# Side-chain swaps in a minibinder against a poxvirus N1R/p28-like protein

The target was an N1R/p28-like protein from Betaentomopoxvirus, possibly a single domain of it, and the starting design was a 65-residue minibinder.

Target sequence: MMEELNNIISNTTIETIMIKFKKYYSIKDVIHVMGYKKSSLYHILSRIPNIYKKKYISKYSIYWLICNSNLKKYKNYKNFVFENNFKCMNIISKQNYQIKKLNRDLEDIKNKYNTMMYDYYNEHQNIYIENEIIYQTL

Starting binder: SKKKKKKMRKQFEQFLDRPFKNKKKDQLEELKELGQPVDEKKVDRFLESFKKRMMKLADEKLAKL

Predicted starting complex, target first:
Amino acid sequence: MMEELNNIISNTTIETIMIKFKKYYSIKDVIHVMGYKKSSLYHILSRIPNIYKKKYISKYSIYWLICNSNLKKYKNYKNFVFENNFKCMNIISKQNYQIKKLNRDLEDIKNKYNTMMYDYYNEHQNIYIENEIIYQTL
Amino acid sequence: SKKKKKKMRKQFEQFLDRPFKNKKKDQLEELKELGQPVDEKKVDRFLESFKKRMMKLADEKLAKL
């Protein structure tokens, strides 16, 4: 659930700018909406690398702020982000196992097909050889 | 079991490696596009703090198992 992030980025009181078709948000307004004290601004500025003109941050930096916040109202969001990543890891691991199994099955089918074609070719070749021998002895 | 928990922890940490590597590349490129100083060490610290938070939550989850 992305509710907390959406609540921040949809807040019309936050000044935004567009840079190369990407939206950036005033960090002062973001931390105010999040419930940080104004005195926290310089500490937060020192930790975020991707800041335009010391004022504007991307949506990802807001996401980072929420996930690294000690504020109680974001506790559930942090747990949600973690649980989704842990669930995704498990799903991908199961899919990778299934892909490996399918690849082994495909290789088995290829080997069976090649063996069958080899046997057919040898039988068909032997028939031609027998027929040629018969015609030659006639 | 304690051995199974250590394996799951390592698996989750390895699962996170690719996304963080990709995001580091994206952040460094974004800084270049914005004409801002490209401070790779600051980007590394930023992403490592996020990874550490995720691993702390993983340790808490695994401790309950």

All structures and binding effects here came from computation, and none was measured.

The binder laid two helices, joined by a loop, across the target. At one end, binder F12 and F15 from the first helix and M54, L57, A58 and K61 from the second covered a largely hydrophobic target helix bearing F82, F86 and M89. In the middle, binder F46 and F50 rested against target Y60 and W64. At the other end, binder Q27, E30, L31 and L34 met a patch around target Y24 and N50.

Each variant was made from the baseline, the best design so far, and compared with it. Swaps always refer to binder residues, and because they came in pairs, an outcome belongs to the pair.

## 1. E30Y and F46H

With E30Y and F46H in place, the binder was predicted to fall far below the baseline. No reliable pose emerged, so only the old contacts offered clues. E30 had hydrogen-bonded to target Y24 and N50, while F46 had nestled among target I48, P49, Y60 and W64. Histidine, smaller and more polar, probably suited that hydrophobic site poorly.

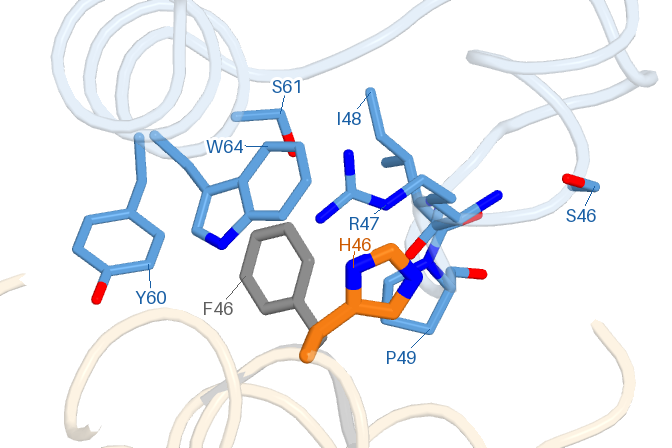
F46H near target I48, P49, Y60 and W64, with the variant overlaid on the earlier pose (old side chain gray, new orange, target residues blue). Throughout, dashed lines are the polar contacts of just the one model drawn; the text follows the consensus of the predictions, so the two can differ.

## 2. K23Q and F50M

For K23Q and F50M, predicted binding improved on the baseline. Q23 leaned on target Y60, as the lysine had. M50 kept the phenylalanine's contacts with target Y63, W64 and C67 but left Y60, which binder L47 now touched. Flexible methionine may have fitted this aromatic surface more easily than a rigid ring. Binder E33 also gained a salt bridge to target K22. Both swaps were carried forward.

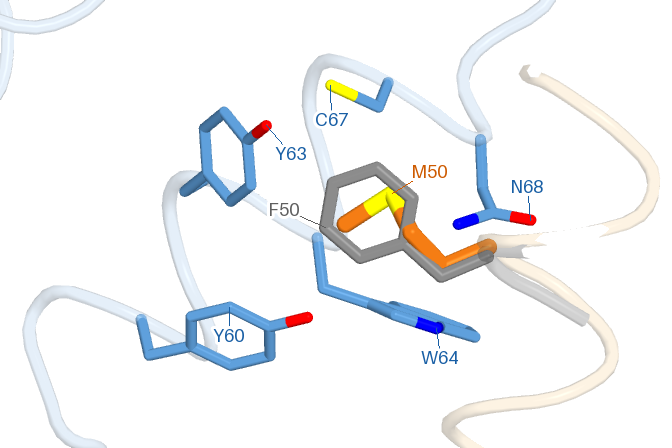
F50M beside target Y60, Y63, W64 and C67.

## 3. L31I and K42R

Given L31I and K42R, the binder's expected affinity dropped sharply, and its placement became uncertain. L31 had lain against target N50. K42, in the second helix, had hydrogen-bonded to the backbone of target S46 and I48. Both swaps look conservative, but isoleucine branches closer to the backbone and arginine ends in a broader group, so either could have disturbed the fit.

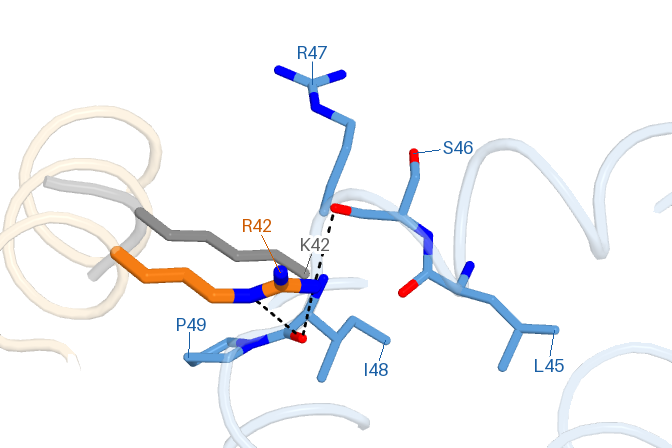
K42R beside target S46, R47, I48 and P49.

## 4. F20L and E33F

Carrying F20L and E33F, the binder greatly underperformed the baseline in the prediction. Binder F20 had only grazed target Y60, and leucine made no lasting contact. F33 lay against target I19 and K20, giving up the glutamate's backbone hydrogen bond to K20 and salt bridge to K22. Next to two lysines, an acid was plausibly the better partner.

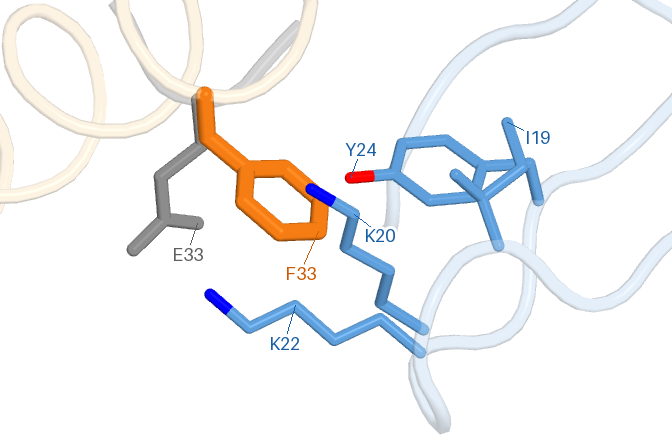
E33F near target I19, K20 and K22.

## 5. L31G and L34K

Relative to the baseline, modelled binding deteriorated badly with L31G and L34K, and no dependable pose was found. L34 had covered target I19, Y24 and Y52, a nonpolar patch where a charge is likely to be costly. Glycine removed the side chain facing target N50 and also tends to loosen helices.

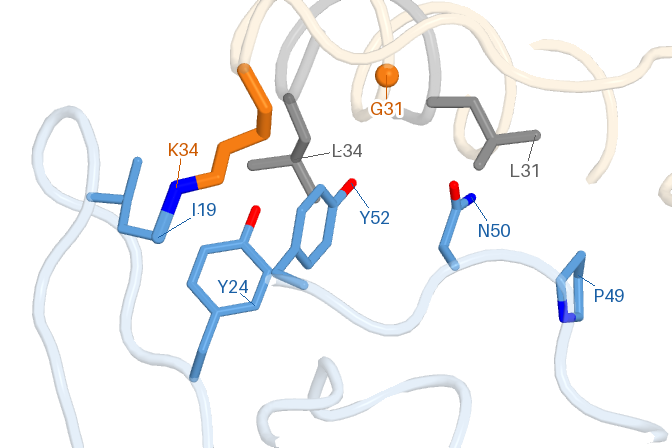
L34K and L31G facing target I19, Y24, N50 and Y52.

## 6. S49Y and L57V

When the binder carried S49Y and L57V, its predicted affinity fell steeply, with no trustworthy pose. Binder S49 had sat against target W64 and hydrogen-bonded to target R47 and N68, where tyrosine may have been too bulky. L57 had reached target K78 and F82, perhaps too far for valine.

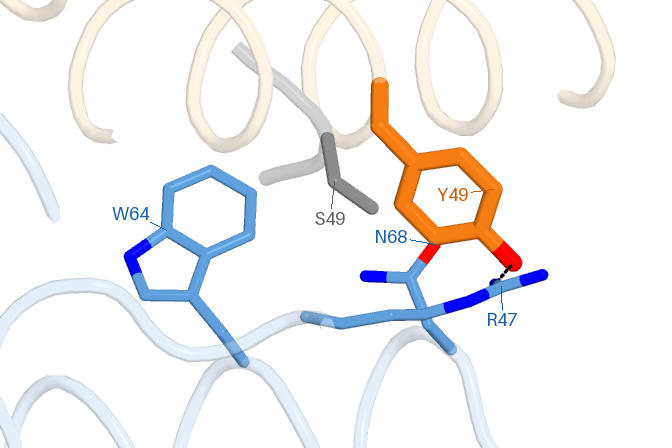
S49Y near target R47, W64 and N68.

## 7. S49Y and R53Q

With S49Y and R53Q, the binder was expected to trail far behind the baseline. Y49 rested on target R47 but lost the serine's hydrogen bonds and its contact with target W64. Q53 still touched target N68, without the arginine's hydrogen bonds to N68 and N70. Two poor results with tyrosine cast suspicion on it, though it was never tested alone.

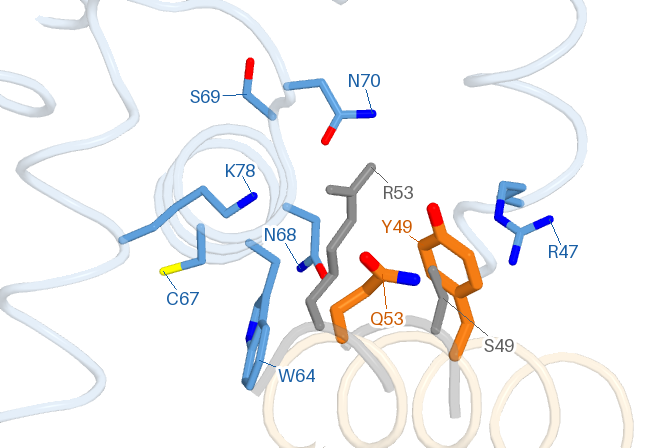
R53Q and S49Y near target R47, W64, N68 and N70.

## 8. E33A and F46L

For E33A and F46L, computed binding declined severely, and the binder could not be placed with confidence. Alanine could not form a salt bridge with target K22. Leucine kept position 46 hydrophobic but lacked the flat ring that had met target P49 and W64, hinting that shape mattered there too.

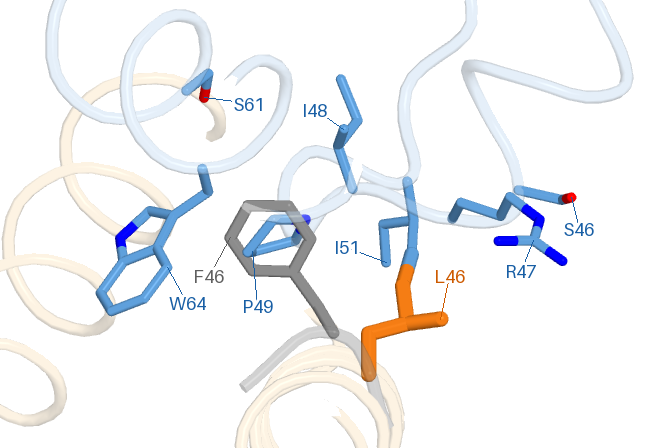
F46L beside target I48, P49 and W64.

## 9. E30S and M50T

Once the binder carried E30S and M50T, its predicted affinity plunged and its pose was unresolved. E30 had hydrogen-bonded to target Y24, and M50 had spanned target Y63, W64 and C67. Both replacements were short and polar, and probably could not reach across the same gaps.

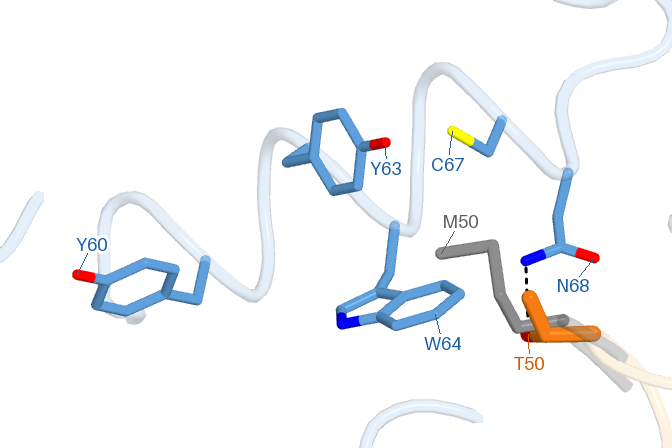
M50T facing target Y63, W64 and C67.

## 10. F12R and L31M

With F12R and L31M in place, predicted binding was far weaker than the baseline's. M31 touched target P49 and N50. R12 formed a salt bridge with target E83 but abandoned the ring's contacts with target F82, N85, F86 and M89, and binder M8, Q11 and F15 lost contacts too. One charge pair seemed a poor trade for a buried ring.

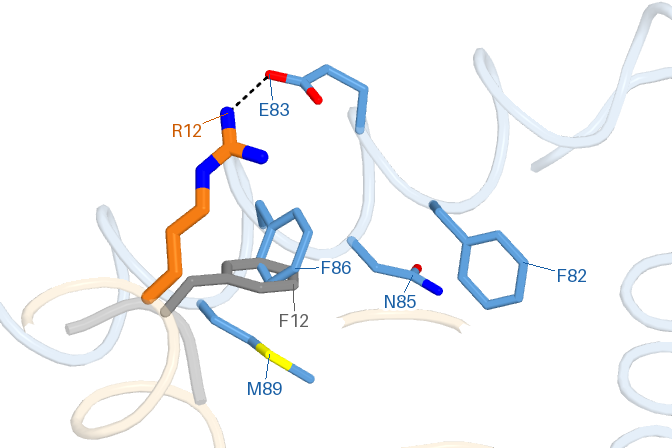
F12R near target F82, E83, F86 and M89.

## 11. F12L and R53L

Against the baseline, modelled binding worsened greatly with F12L and R53L. L12 only brushed target F82, and binder Q11 and F15 each lost a contact on the same target helix, suggesting that leucine could not fill the ring's space. L53 settled on target C67, without the arginine's hydrogen bonds.

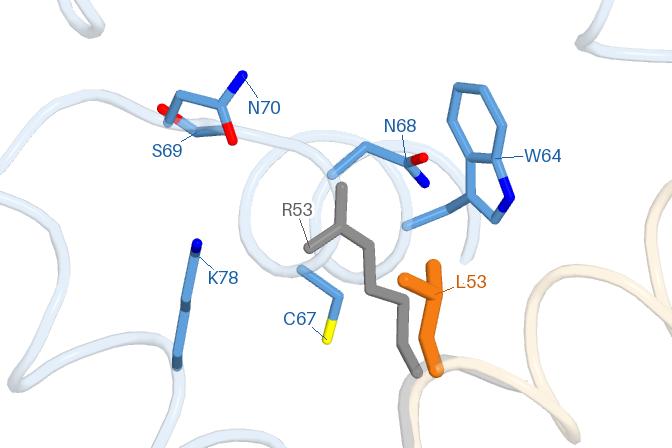
R53L near target C67, N68 and N70.

## 12. L31Y and A58Y

Given L31Y and A58Y, the binder was predicted to lose much of its affinity. Yet both rings added contacts: Y31 hydrogen-bonded to the backbone of target P49, and Y58 reached target F86 as well as F82. Meanwhile binder E30 lost target Y24, and binder F15 lost target C88. The added bulk may have pushed the binder out of register.

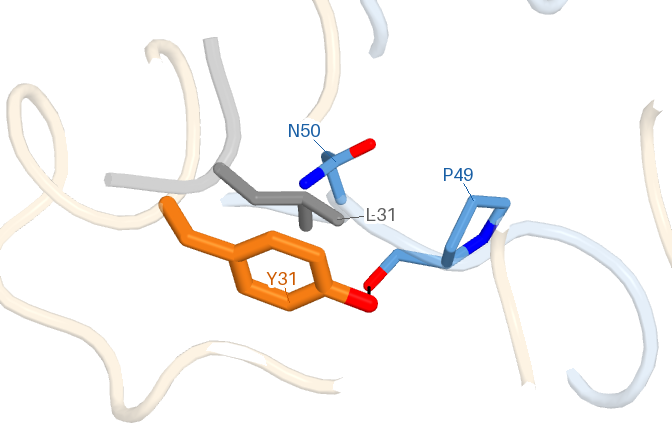
L31Y beside target P49 and N50.

## 13. L31Q and R53V

Carrying L31Q and R53V, the binder outperformed the baseline in the prediction. Q31 kept the backbone hydrogen bond with target N50, while binder L34 took up packing against that residue. V53 touched target N68, shedding the arginine's hydrogen bonds and its closeness to the like-charged target K78.

Relief of that repulsion may have helped, but glutamine and leucine had also removed the charge, in variants that fared badly. Their partner swaps might have masked a benefit, or the gain here might have come from Q31. Both swaps joined the baseline.

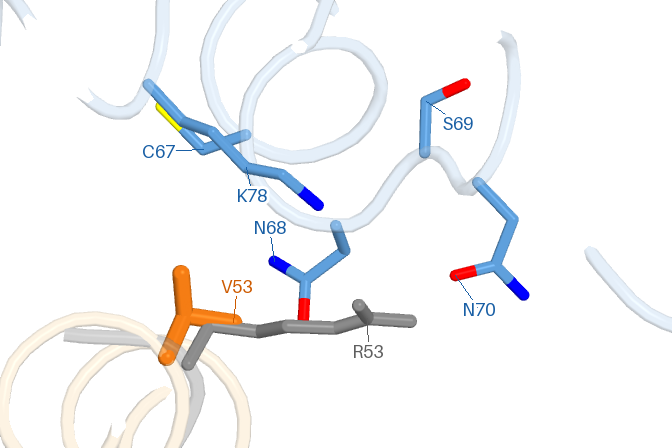
R53V near target N68, N70 and K78.

## 14. F12R and Q23D

With F12R and Q23D, computed binding fell far short of the baseline. D23 added a hydrogen bond to target Y60, but R12 left the site around target F82 and F86 and only skimmed target I92. The first helix appeared to shift, with binder M8 moving from target F86 to I99. Again, losing F12 coincided with disruption among its neighbors.

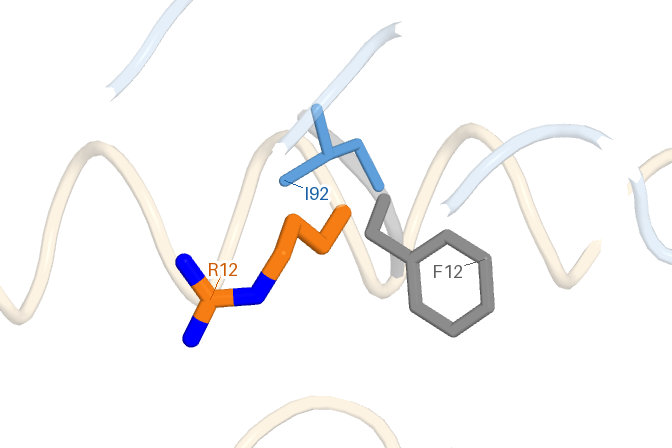
F12R near target I92, with the old binder overlaid on the new pose.

## 15. Q27E and K61Y

When the binder carried Q27E and K61Y, its expected affinity held roughly steady. E27 preserved the glutamine's hydrogen bonds with target N50. Y61 covered target F82 and F86, as the lysine had, but lost the salt bridge to target E83, which therefore seemed dispensable. The baseline was retained.

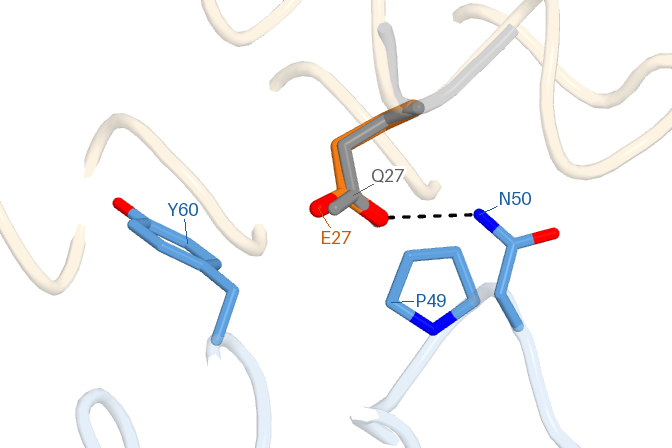
Q27E near target P49, N50 and Y60.

## 16. A58I and K61R

With A58I and K61R in place, the binder about matched the baseline's predicted binding. I58 touched target F86 in addition to F82, and R61 reproduced the lysine's packing and salt bridge. This end of the second helix apparently had room for modest growth without rewarding it. Neither swap was kept.

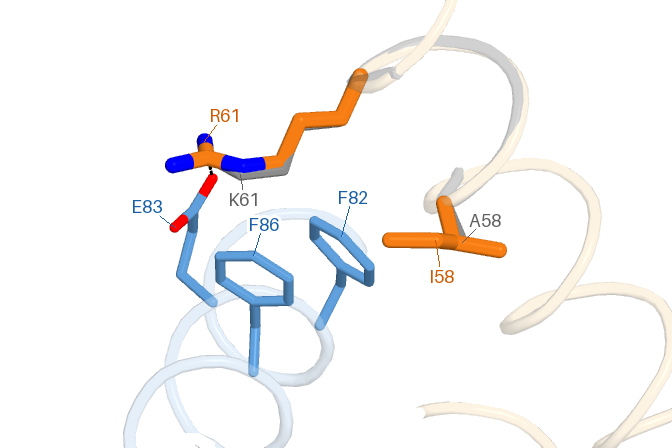
K61R and A58I against target F82, E83 and F86.

## 17. F15V and S49T

Relative to the baseline, modelled binding weakened with F15V and S49T. F15 had spread across target N85, C88, M89 and I92, whereas valine reached only M89. T49 stayed against target W64 but lost the hydrogen bonds to target R47 and N68. Threonine also has a hydroxyl, so its extra methyl may have misdirected that group.

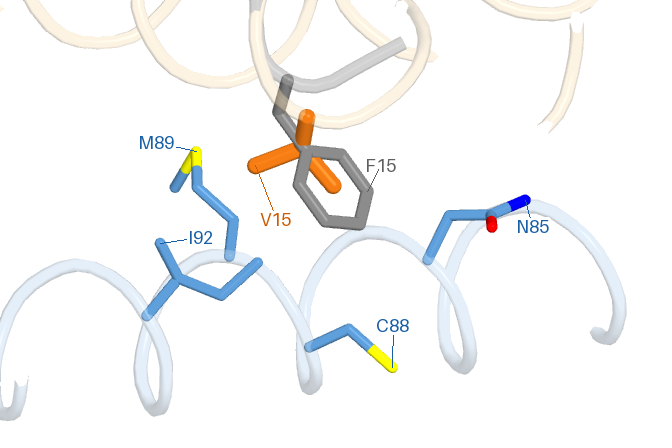
F15V facing target N85, C88, M89 and I92.

## 18. Q23V and K61I

Given Q23V and K61I, the binder's predicted affinity dropped a long way. V23 still touched target Y60, while I61 touched target F82 and E83 but lost F86 and the salt bridge. Tyrosine had managed without that bridge, so lost reach was a likelier factor. Binder Q11 and F12 also lost contacts, for reasons the local changes did not reveal.

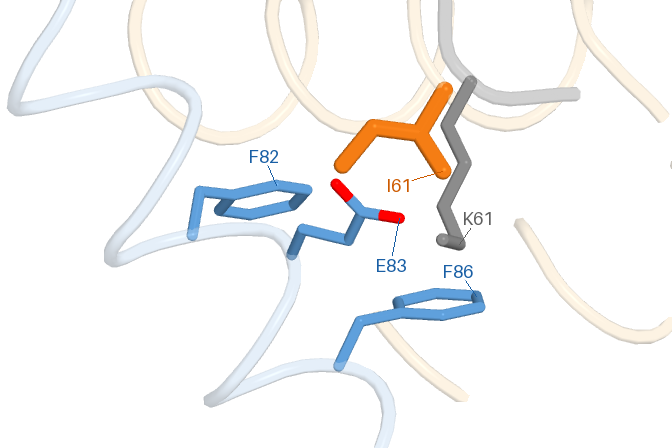
K61I near target F82, E83 and F86.

## 19. F15N and M54P

With F15N and M54P, the binder was computed to lag far behind the baseline. N15 scarcely reached target M89, and P54 lost the methionine's close fit against target V81 and F82. Proline also lacks the backbone NH that a helix needs, so the pair probably undermined both helices' hold on this hydrophobic face.

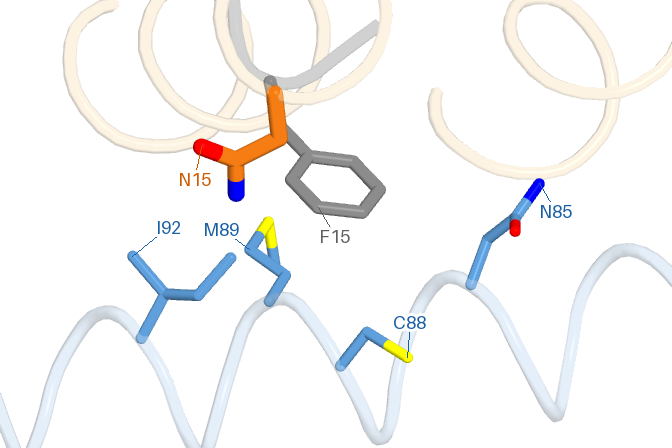
F15N facing target N85, C88, M89 and I92.

## What the predictions favor

The best design was variant 13, carrying K23Q, L31Q, F50M and R53V. It was predicted to bind far better than the starting design, with a confidently modelled interface.

Final binder: SKKKKKKMRKQFEQFLDRPFKNQKKDQLEEQKELGQPVDEKKVDRFLESMKKVMMKLADEKLAKL

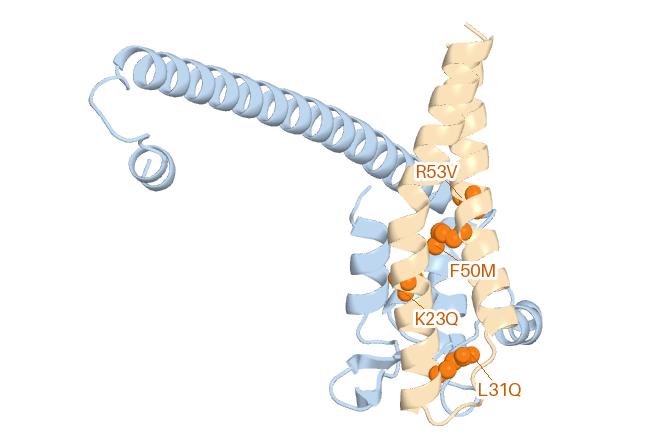
The whole final complex, with the target pale blue, the binder pale orange and side chains that differ from the start as orange spheres.

Since no swap was tested alone, these preferences are inferences. On the target helix bearing F82, F86 and M89, the predictions favor aromatic rings at binder positions 12 and 15, supported by hydrophobic M54 and L57. Position 61 appears to accept lysine, arginine or tyrosine, each long enough to reach target F86.

Around target W64, they favor binder F46, flexible M50 and a small hydrogen-bonding S49, with uncharged V53 nearby and K42 bonding to the target backbone. Toward target Y24 and N50, they favor acids at binder positions 30 and 33, hydrophobic L34, glutamine at 31, and glutamine or glutamate at 27. Binder Q23 rests on target Y60.

The changes to avoid are shrinking or charging the hydrophobic anchors, putting tyrosine at binder 31 or 49, and placing glycine or proline within the helices. New contacts look worthwhile only when the existing anchors stay seated.